The target was a two-component system response regulator from Candidatus Omnitrophica bacterium CG11_big_fil_rev_8_21_14_0_20_42_13.

Target sequence: MTDKKRILIVEDEKAMVDMLTIRLAKDGNYEIISAYDGQEGLQMAQKQNPDLIILDLMLPKLDGYKVCRMLKFSDIHKNIPIIIYSARTQEHDKKLAQECGADAYIPKTLGQSVLVDKIKKILSS

Starting antibody Fv, with its heavy chain (HC) and light chain (LC) each numbered sequentially: VH: QVQLQESGPGLVKPSETLSLTCTVSGSSVNDIEVHWVRQPPGKGLEGLGVIALSGYISYNSALMSRVTISKDNSKSQVSLKMSSLTAADTAVYYCARDLLEGGMDVWGQGTTVTVSS VL: DIQMTQSPSSLSASLGDRVTISCSASQGIINLLNWYQQKPDGTVKLLIYYASKLQSGVPSRFSGSGSGTDYTLTISSLQPEDIATYYCQQGLSTMATFGGGTKLEIK

Modelled complex:
């Protein structure tokens, strides 16, 4: 029996969390934990030490850019892979994602298959 | 160099709506998180609300029924509207930017608003 | 909202003194704590971010420390230009909340 990789989803829309959880359960042996705002997401990332974070940008309480930056600023947590998964698609948003230190940026418009493939690549390395 | 400048009416009457603008130069308004902060005479700093880098807007819970923040990229402006003014809303109003590193590192000069009959 | 309690509300000290100002949060804020200086003319400047990081251009006599809910600003040797009111502010929630301020006067 292989230990499950733990994925934290930080997303304020419950329907999106549910859809991603279902999709990831089909594609791998993952433990899914969820946060519904940026403050909860940051705290859970630090307490639960996930193997990967899927992070939305537009979040209540603390936006996703700051969540990403604060984790990457920490010597302890900076190595947790962060995939920004966002409806925001402008080059400006992509530049900000790079500046906050995200490991990947995937527009929600590209669909869940692109996200799943990226998760597999990051977790297999 | 990023600069912020508040502008507004100075004197307004009770029950009216306050409209303030924060004009941003040296940066796009989309590249900065902008806070509105006020200081009543002889009192401390009070955050009113913020428009975050993501575009998400948060308000002071005590004031959220009366405060609206918006931005206009074409004018390089962030606006504050506050309805149902009373004398307690007399204050100096600041806008300030916050960066990814944290902290409000650039403040405007402040604009004084007096609410008086 | 996260509540910030700052003490003392006012402080009088001599030039060259070591001055400390305390700030307490209603919940843990994981070092997301900023310190500001407001001069008598109303000018506000960031001194310290992330609890202990010195903002560019701020004299090294200023330092910050703390963790969890409890944080401290220290001025190692008080100078005449340090007459100001000092504020802490939490950065864990995007909606900023400030301590009540500490008015610092020189004897």
């Amino acid at each position: 029996m292989t230990d499950k990789k733990r994925i934290l989803i930080v997303e304020d829309e419950k329907a999106m969390v549910d859809m991603l959880t279902i999709r990831l359960a089909k594609d791998g042996n993952y433990e899914i934990i969820s946060a519904y705002d940026g403050q909860e997401g940051l705290q859970m990332a630090q307490k639960q030490n996930p193997d990967l974070i899927i992070l939305d940008l537009m979040l209540p309480k603390l936006d996703g850019y700051k969540v990403c930056r604060m984790l990457k600023f920490s010597d302890i947590h900076k190595n947790i892979p962060i995939i920004i998964y966002s409806a925001r698609t402008q080059e400006h948003d992509k530049k900000l994602a790079q500046e906050c230190g995200a490991d990947a940026y995937i527009p929600k418009t590209l669909g869940q298959s692109v996200l799943v493939d990226k998760i597999k690549k990051i977790l297999s390395s | 160099q990023v600069q912020l400048q508040e502008s507004g009416p100075g004197l307004v009457k009770p029950s009216e709506t306050l409209s303030l603008t924060c004009t941003v130069s040296g940066s796009s308004v989309n590249d900065i998180e902008v806070h509105w902060v006020r200081q009543p005479p002889g009192k401390g700093l009070e955050g009113l609300g913020v428009i975050a880098l993501s575009g998400y807007i948060s308000y002071n819970s005590a004031l959220m029924s009366r405060v609206t923040i918006s931005k206009d990229n074409s004018k390089s402006q962030v606006s504050l509207k506050m309805s149902s003014l009373t004398a307690a809303d007399t204050a100096v109003y600041y806008c300030a930017r916050d960066l990814l590193e944290g902290g409000m590192d650039v403040w405007g000069q402040g604009t004084t608003v007096t609410v008086s009959s | 909202d996260i509540q910030m309690t700052q003490s003392p509300s006012s402080l009088s000290a001599s030039l060259g003194d070591r001055v400390t100002i305390s700030c307490s949060a209603s919940q843990g804020i994981i070092n997301l704590l900023n310190w500001y200086q407001q001069k008598p003319d109303g000018t506000v400047k960031l001194l310290i971010y992330y609890a202990s990081k010195l903002q560019s251009g701020v004299p090294s006599r200023f330092s910050g420390s703390g963790s969890g809910t409890d944080y401290t600003l220290t001025i190692s040797s008080l100078q005449p230009e340090d007459i100001a009111t000092y504020y802490c502010q939490q950065g864990l929630s995007t909606m900023a909340t400030f301590g009540g301020g500490t008015k610092l006067e020189i004897k």

All structures and binding effects described here were computed, and none were measured.

The first variant changed HC Asn30 to Val and HC Gly102 to Met. The asparagine had packed and hydrogen-bonded against target His92, while the glycine grazed target Met70. The pair was worth a look because it severely impaired predicted binding. No reliable pose emerged, so the starting design remained the baseline.

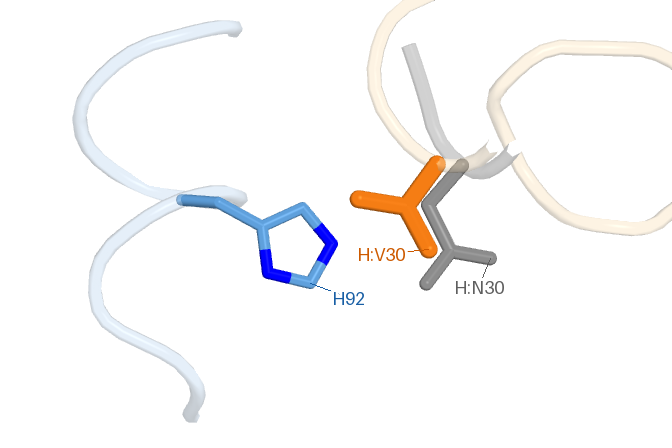
HC Asn30 to Val beside target His92, with the old side chain gray, the new one orange and target residues blue. Here and below, any dashes link polar atoms that lie close in one sampled model; the text counts only contacts that most of the models share.

Next came HC Tyr56 to Met and LC Ser93 to Tyr. The tyrosine had lain against target Met58, Leu59 and Pro60, and the serine skimmed target Gln39 and Lys61. The computed verdict was greatly reduced binding. The complex could not be placed with confidence, leaving the cause unclear.

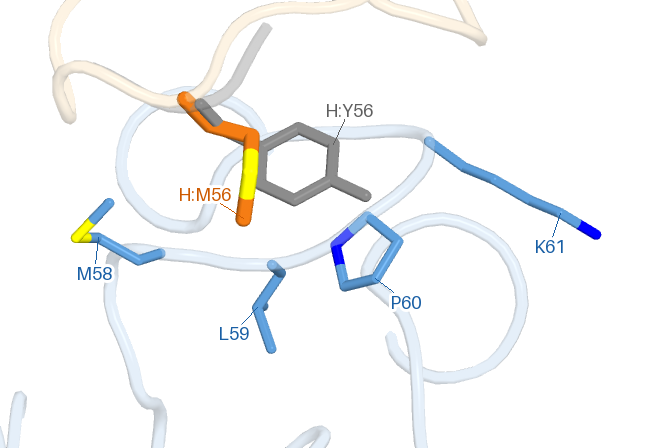
HC Tyr56 to Met, with target Met58, Leu59, Pro60 and Lys61.

HC Ala52 to Thr and LC Tyr50 to Trp enlarged residues resting on target Asp63 and Phe73, respectively. With these introduced, predicted affinity fell sharply. There was no dependable pose, so crowding at either site was only a guess.

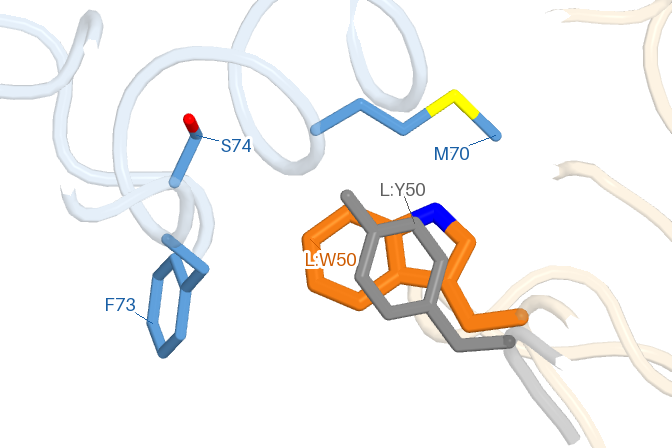
LC Tyr50 to Trp, with target Met70, Phe73 and Ser74.

LC Tyr50 to Asn, at that same Phe73 contact, came with HC Gly55 to Asn, where the glycine brushed target Met58. The model reported impaired binding. HC Asn55 made only glancing contacts, LC Asn50 held none steadily, and LC Lys53 also lost target Phe73. A small amide probably could not replace the ring's packing surface.

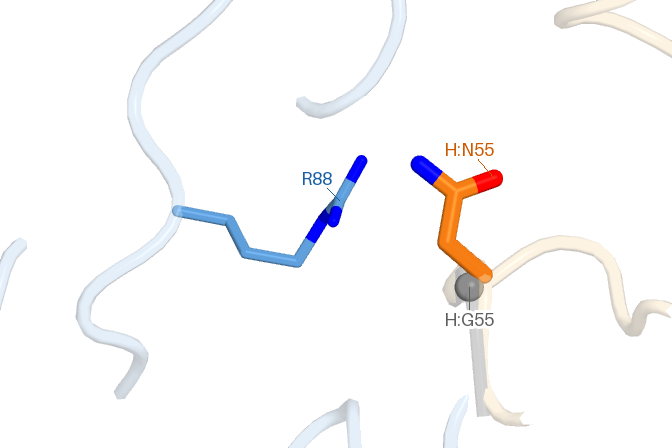
HC Gly55 to Asn, with target Arg88.

LC Leu32 to Ala and LC Leu92 to Phe replaced leucines touching target Met70 and Gln39, respectively. Applied to this binder, they yielded tighter predicted binding, and the variant became the baseline. The alanine still reached Met70. The phenylalanine spread across target Gln39, Leu42, Gln43 and Leu62, with a backbone hydrogen bond to Gln39. Elsewhere, LC Thr94 gained a bond to the backbone of target Asp63, while HC Ser54 stopped packing on that residue. Broader coverage by the ring plausibly helped, though neither swap was tested alone.

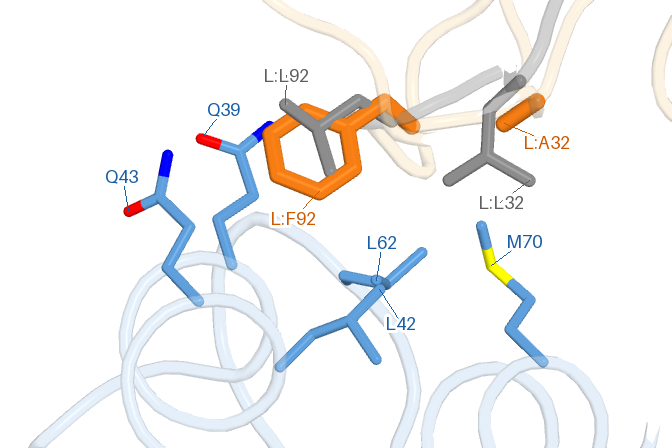
LC Leu92 to Phe and LC Leu32 to Ala, with target Gln39, Leu42, Gln43, Leu62 and Met70.

In the third HC loop, HC Leu99 to Pro accompanied HC Leu100 to Gly. The first leucine had grazed target Lys66, and the second packed on target Tyr65, Glu99 and Cys100. This pair deserved a look because predicted binding hardly moved. The proline made no steady contact, and the glycine only brushed target Lys66 and Arg69. The lost packing was apparently dispensable or somehow offset, and the baseline stayed.

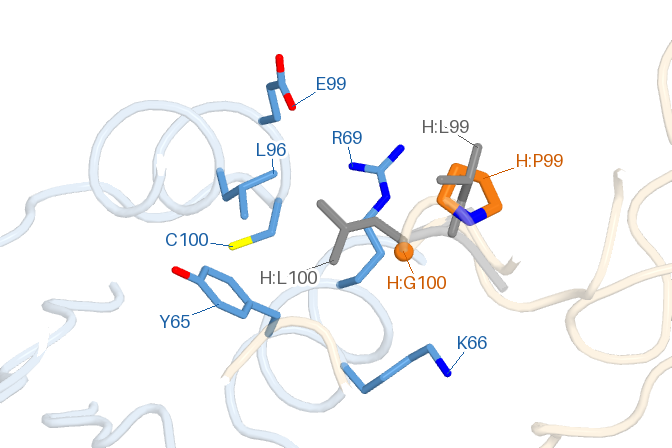
HC Leu100 to Gly and HC Leu99 to Pro, with target Tyr65, Lys66, Arg69, Leu96, Glu99 and Cys100.

HC Asn30 to Tyr, at the contact with target His92, was paired with HC Ser54 to Arg. The serine had packed on target Leu57 and Met58 and hydrogen-bonded to target Asp63 and Arg88. The verdict was a large drop in predicted binding. No trustworthy pose remained, though a long, positive side chain might have fitted poorly beside Arg88.

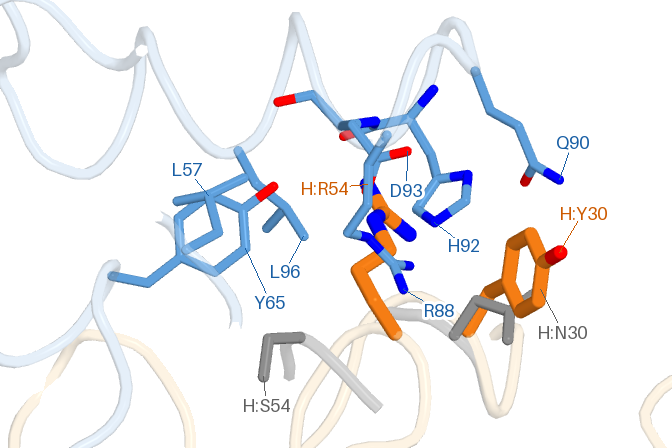
HC Ser54 to Arg and HC Asn30 to Tyr, laid onto the earlier design's pose, with target residues including Leu57, Arg88 and His92.

The next variant combined HC Leu53 to Ser, where the leucine sat on target Tyr65, with LC Ile29 to Leu, where the isoleucine skimmed target Met70. With both in place, modelled affinity fell. The serine still touched Tyr65, but LC Leu29 had no steady partner and LC Phe92 lost target Leu62. Serine may have offered the tyrosine ring too little nonpolar surface.

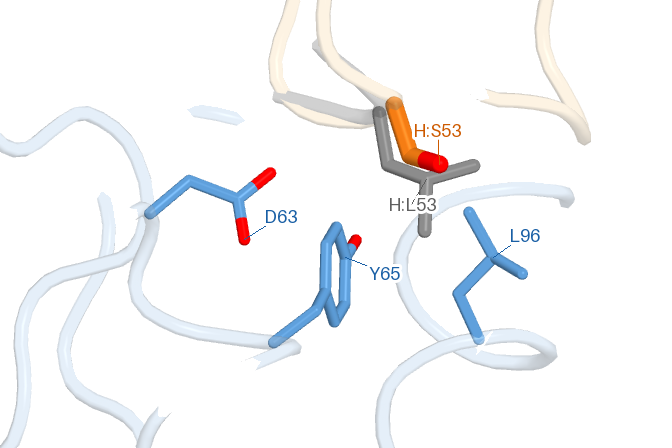
HC Leu53 to Ser, with target Asp63, Tyr65 and Leu96.

HC Leu100 to Asp and LC Phe92 to Tyr altered the packing on target Tyr65, Glu99 and Cys100 and on the patch around target Gln39, respectively. The model returned weaker binding. The aspartate lay close to the like-charged Glu99. The tyrosine added a hydrogen bond to the Gln39 backbone but no longer packed on target Gln43 or Leu62. Since glycine had been tolerated at HC 100, repulsion seemed likelier than the missing leucine, though the tyrosine could have contributed.

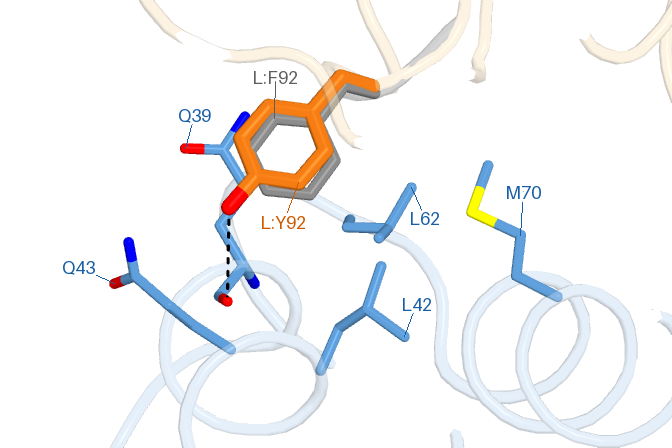
LC Phe92 to Tyr, with target Gln39, Leu42, Gln43, Leu62 and Met70.

HC Ser54 to Asn and LC Thr94 to Tyr both addressed the target loop from Leu57 to Asp63. The serine had touched target Leu57, Met58, Asp63 and Arg88, and the threonine bonded to the backbone of target Lys61 and Asp63. Together the swaps gave a tighter binder in the prediction, which became the baseline. The asparagine hydrogen-bonded to the Leu57 backbone, packed on Met58 and Asp63, and kept the backbone bond to Arg88. The tyrosine retained both of threonine's bonds, added one to the backbone of target Leu59, and lay along target Pro60 through Asp63. Both seemed suited to a loop with exposed backbone groups. HC Leu100, LC Tyr49 and LC Tyr50 also gained contacts, while HC Asn30, HC Ala52 and HC Tyr56 lost some.

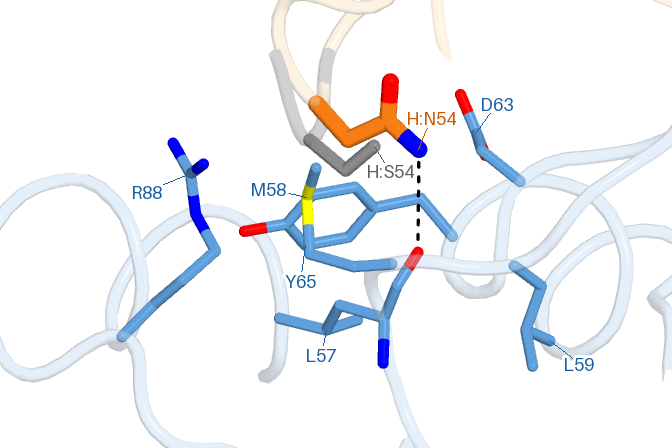
HC Ser54 to Asn, with target Leu57, Met58, Leu59, Asp63, Tyr65 and Arg88.

HC Asp98 to Arg and HC Leu100 to Gln followed. The aspartate had formed a salt bridge with target Lys66, and the leucine touched target Tyr65, Arg69, Glu99 and Cys100. The variant merited attention because its predicted binding was far poorer. The antibody adopted a different pose, with the arginine near the like-charged Lys66 and the glutamine on target Met58 and Tyr65. Turning an attraction into a repulsion was the likeliest cause.

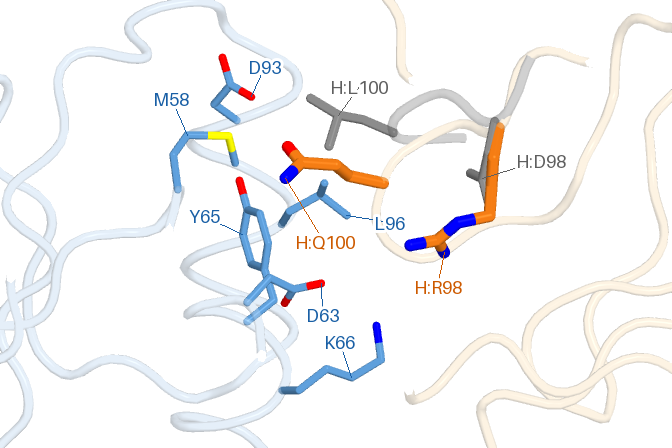
HC Leu100 to Gln and HC Asp98 to Arg, with the old binder laid onto the new pose and target residues including Met58, Tyr65 and Lys66.

HC Gly102 to Met, where the glycine now grazed target Phe73, was combined with LC Tyr94 to Leu, where the ring lined target Leu59 through Asp63. The computed verdict was much weaker binding, and no pose was convincing. Leucine lacked the tyrosine's flat ring and hydroxyl, but both variants carrying HC Met102 had lost their pose, so that position might also have had little room.

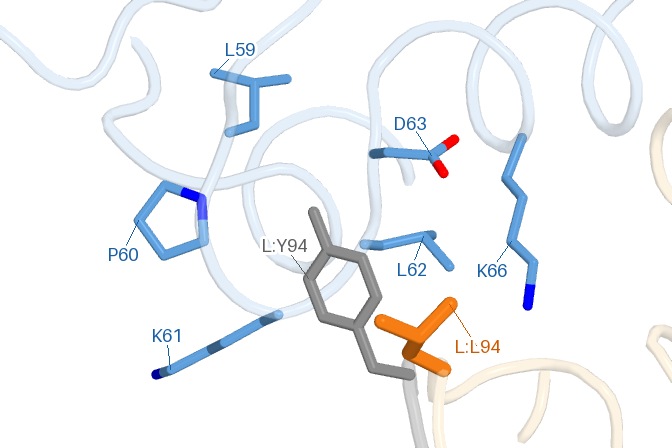
LC Tyr94 to Leu, with target Leu59, Pro60, Lys61, Leu62, Asp63 and Lys66.

HC Glu101 to Gln changed a residue brushing target Arg69 and Phe73, and LC Tyr49 to Leu changed a framework residue packed on Phe73. With these introduced, expected affinity dropped steeply. Lacking a credible pose, the result could not distinguish the lost negative charge near Arg69 from the lost ring.

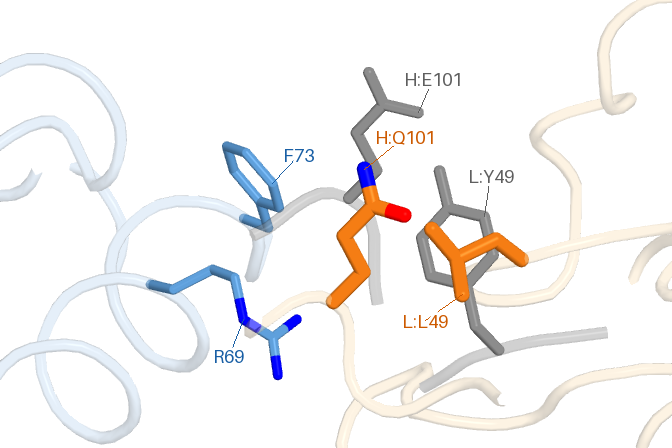
HC Glu101 to Gln and LC Tyr49 to Leu, with target Arg69 and Phe73.

LC Tyr49 to Asp and LC Tyr50 to Phe replaced two tyrosines on target Phe73, the second of which also packed on target Met70 and bonded to its backbone. The model indicated severely impaired binding. The aspartate made no steady contact, and the phenylalanine kept the packing but lost the hydrogen bond. Both ring coverage and the hydroxyl may therefore have mattered.

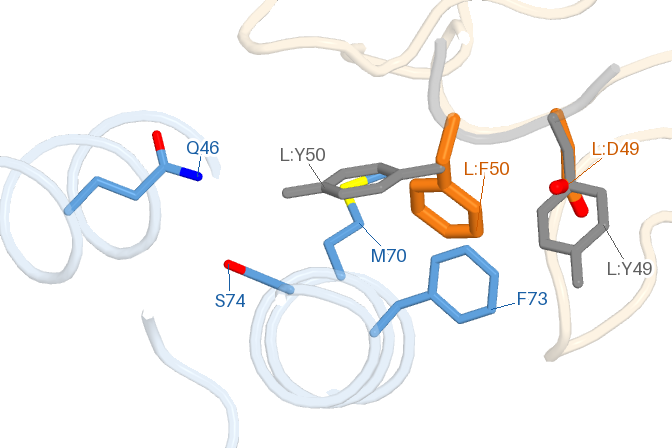
LC Tyr50 to Phe and LC Tyr49 to Asp, with target Gln46, Met70, Phe73 and Ser74.

HC Leu53 to Met, on target Tyr65, came with LC Gln27 to His, where the glutamine skimmed target Gln39. These swaps yielded a binder predicted to be looser. The methionine still packed on Tyr65 and the histidine had no stable contact, which did little to explain the decline.

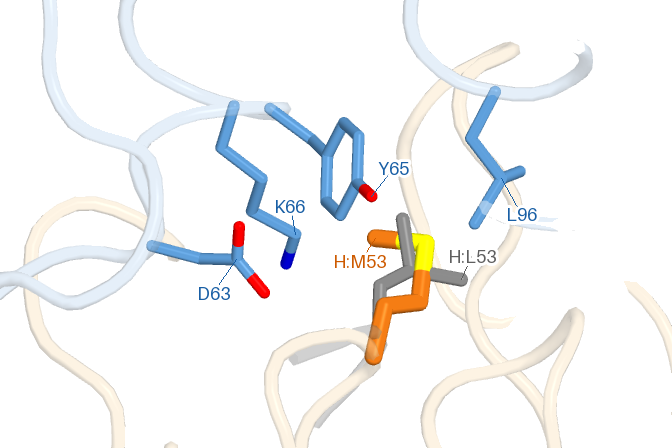
HC Leu53 to Met, with target Asp63, Tyr65, Lys66 and Leu96.

LC Ile30 to Ser was paired with LC Met95 to Leu. The isoleucine had packed on target Leu42, Gln43 and Gln46, and the methionine had no steady contact. The pair was worth a look because it improved predicted binding, and it became the baseline. The serine kept Leu42 and hydrogen-bonded to Gln46, while LC Tyr50 gained a bond to Gln46 and packing on target Ser74. A small polar residue probably suited this glutamine-lined edge, although LC Leu95, still without steady contact, could have helped indirectly.

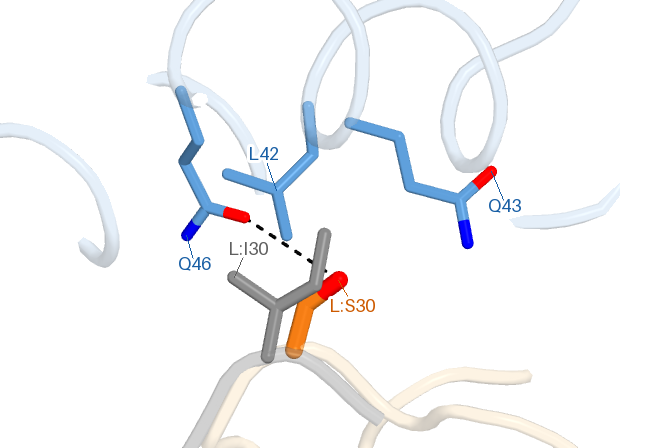
LC Ile30 to Ser, with target Leu42, Gln43 and Gln46.

That variant was the best overall, with a confidently modelled interface and far better predicted binding than the start. It carried HC Ser54 to Asn and, in the LC, Ile30 to Ser, Leu32 to Ala, Leu92 to Phe, Thr94 to Tyr and Met95 to Leu.

Final sequence: VH: QVQLQESGPGLVKPSETLSLTCTVSGSSVNDIEVHWVRQPPGKGLEGLGVIALNGYISYNSALMSRVTISKDNSKSQVSLKMSSLTAADTAVYYCARDLLEGGMDVWGQGTTVTVSS VL: DIQMTQSPSSLSASLGDRVTISCSASQGISNALNWYQQKPDGTVKLLIYYASKLQSGVPSRFSGSGSGTDYTLTISSLQPEDIATYYCQQGFSYLATFGGGTKLEIK

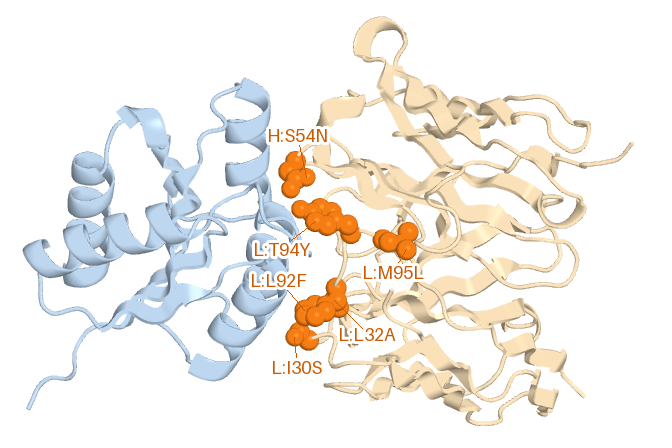
The final complex, with the target pale blue, the binder pale orange and side chains differing from the start as orange spheres.

Although every swap came with a partner, the predictions favored a consistent set of features. Aromatic LC residues covered three target surfaces: Phe92 on the Gln39 to Gln43 helix, Tyr94 along the Leu59 to Asp63 loop, and Tyr49 and Tyr50 around target Phe73. Compact polar residues supplied hydrogen bonds, HC Asn54 to the backbone of target Leu57 and LC Ser30 to target Gln46. Acidic HC Glu33 and HC Asp98 paired with target Lys66, and HC Asp31 with target Lys95. Leucine was preferred at HC 53 against target Tyr65, and alanine sufficed at LC 32 against target Met70, while HC Leu100 looked less essential than its many contacts suggested.

The predictions argued against positive charge at HC 54 or HC 98, negative charge at HC 100 near target Glu99, methionine at HC 102, and giving up the tyrosines at LC 49, 50 and 94.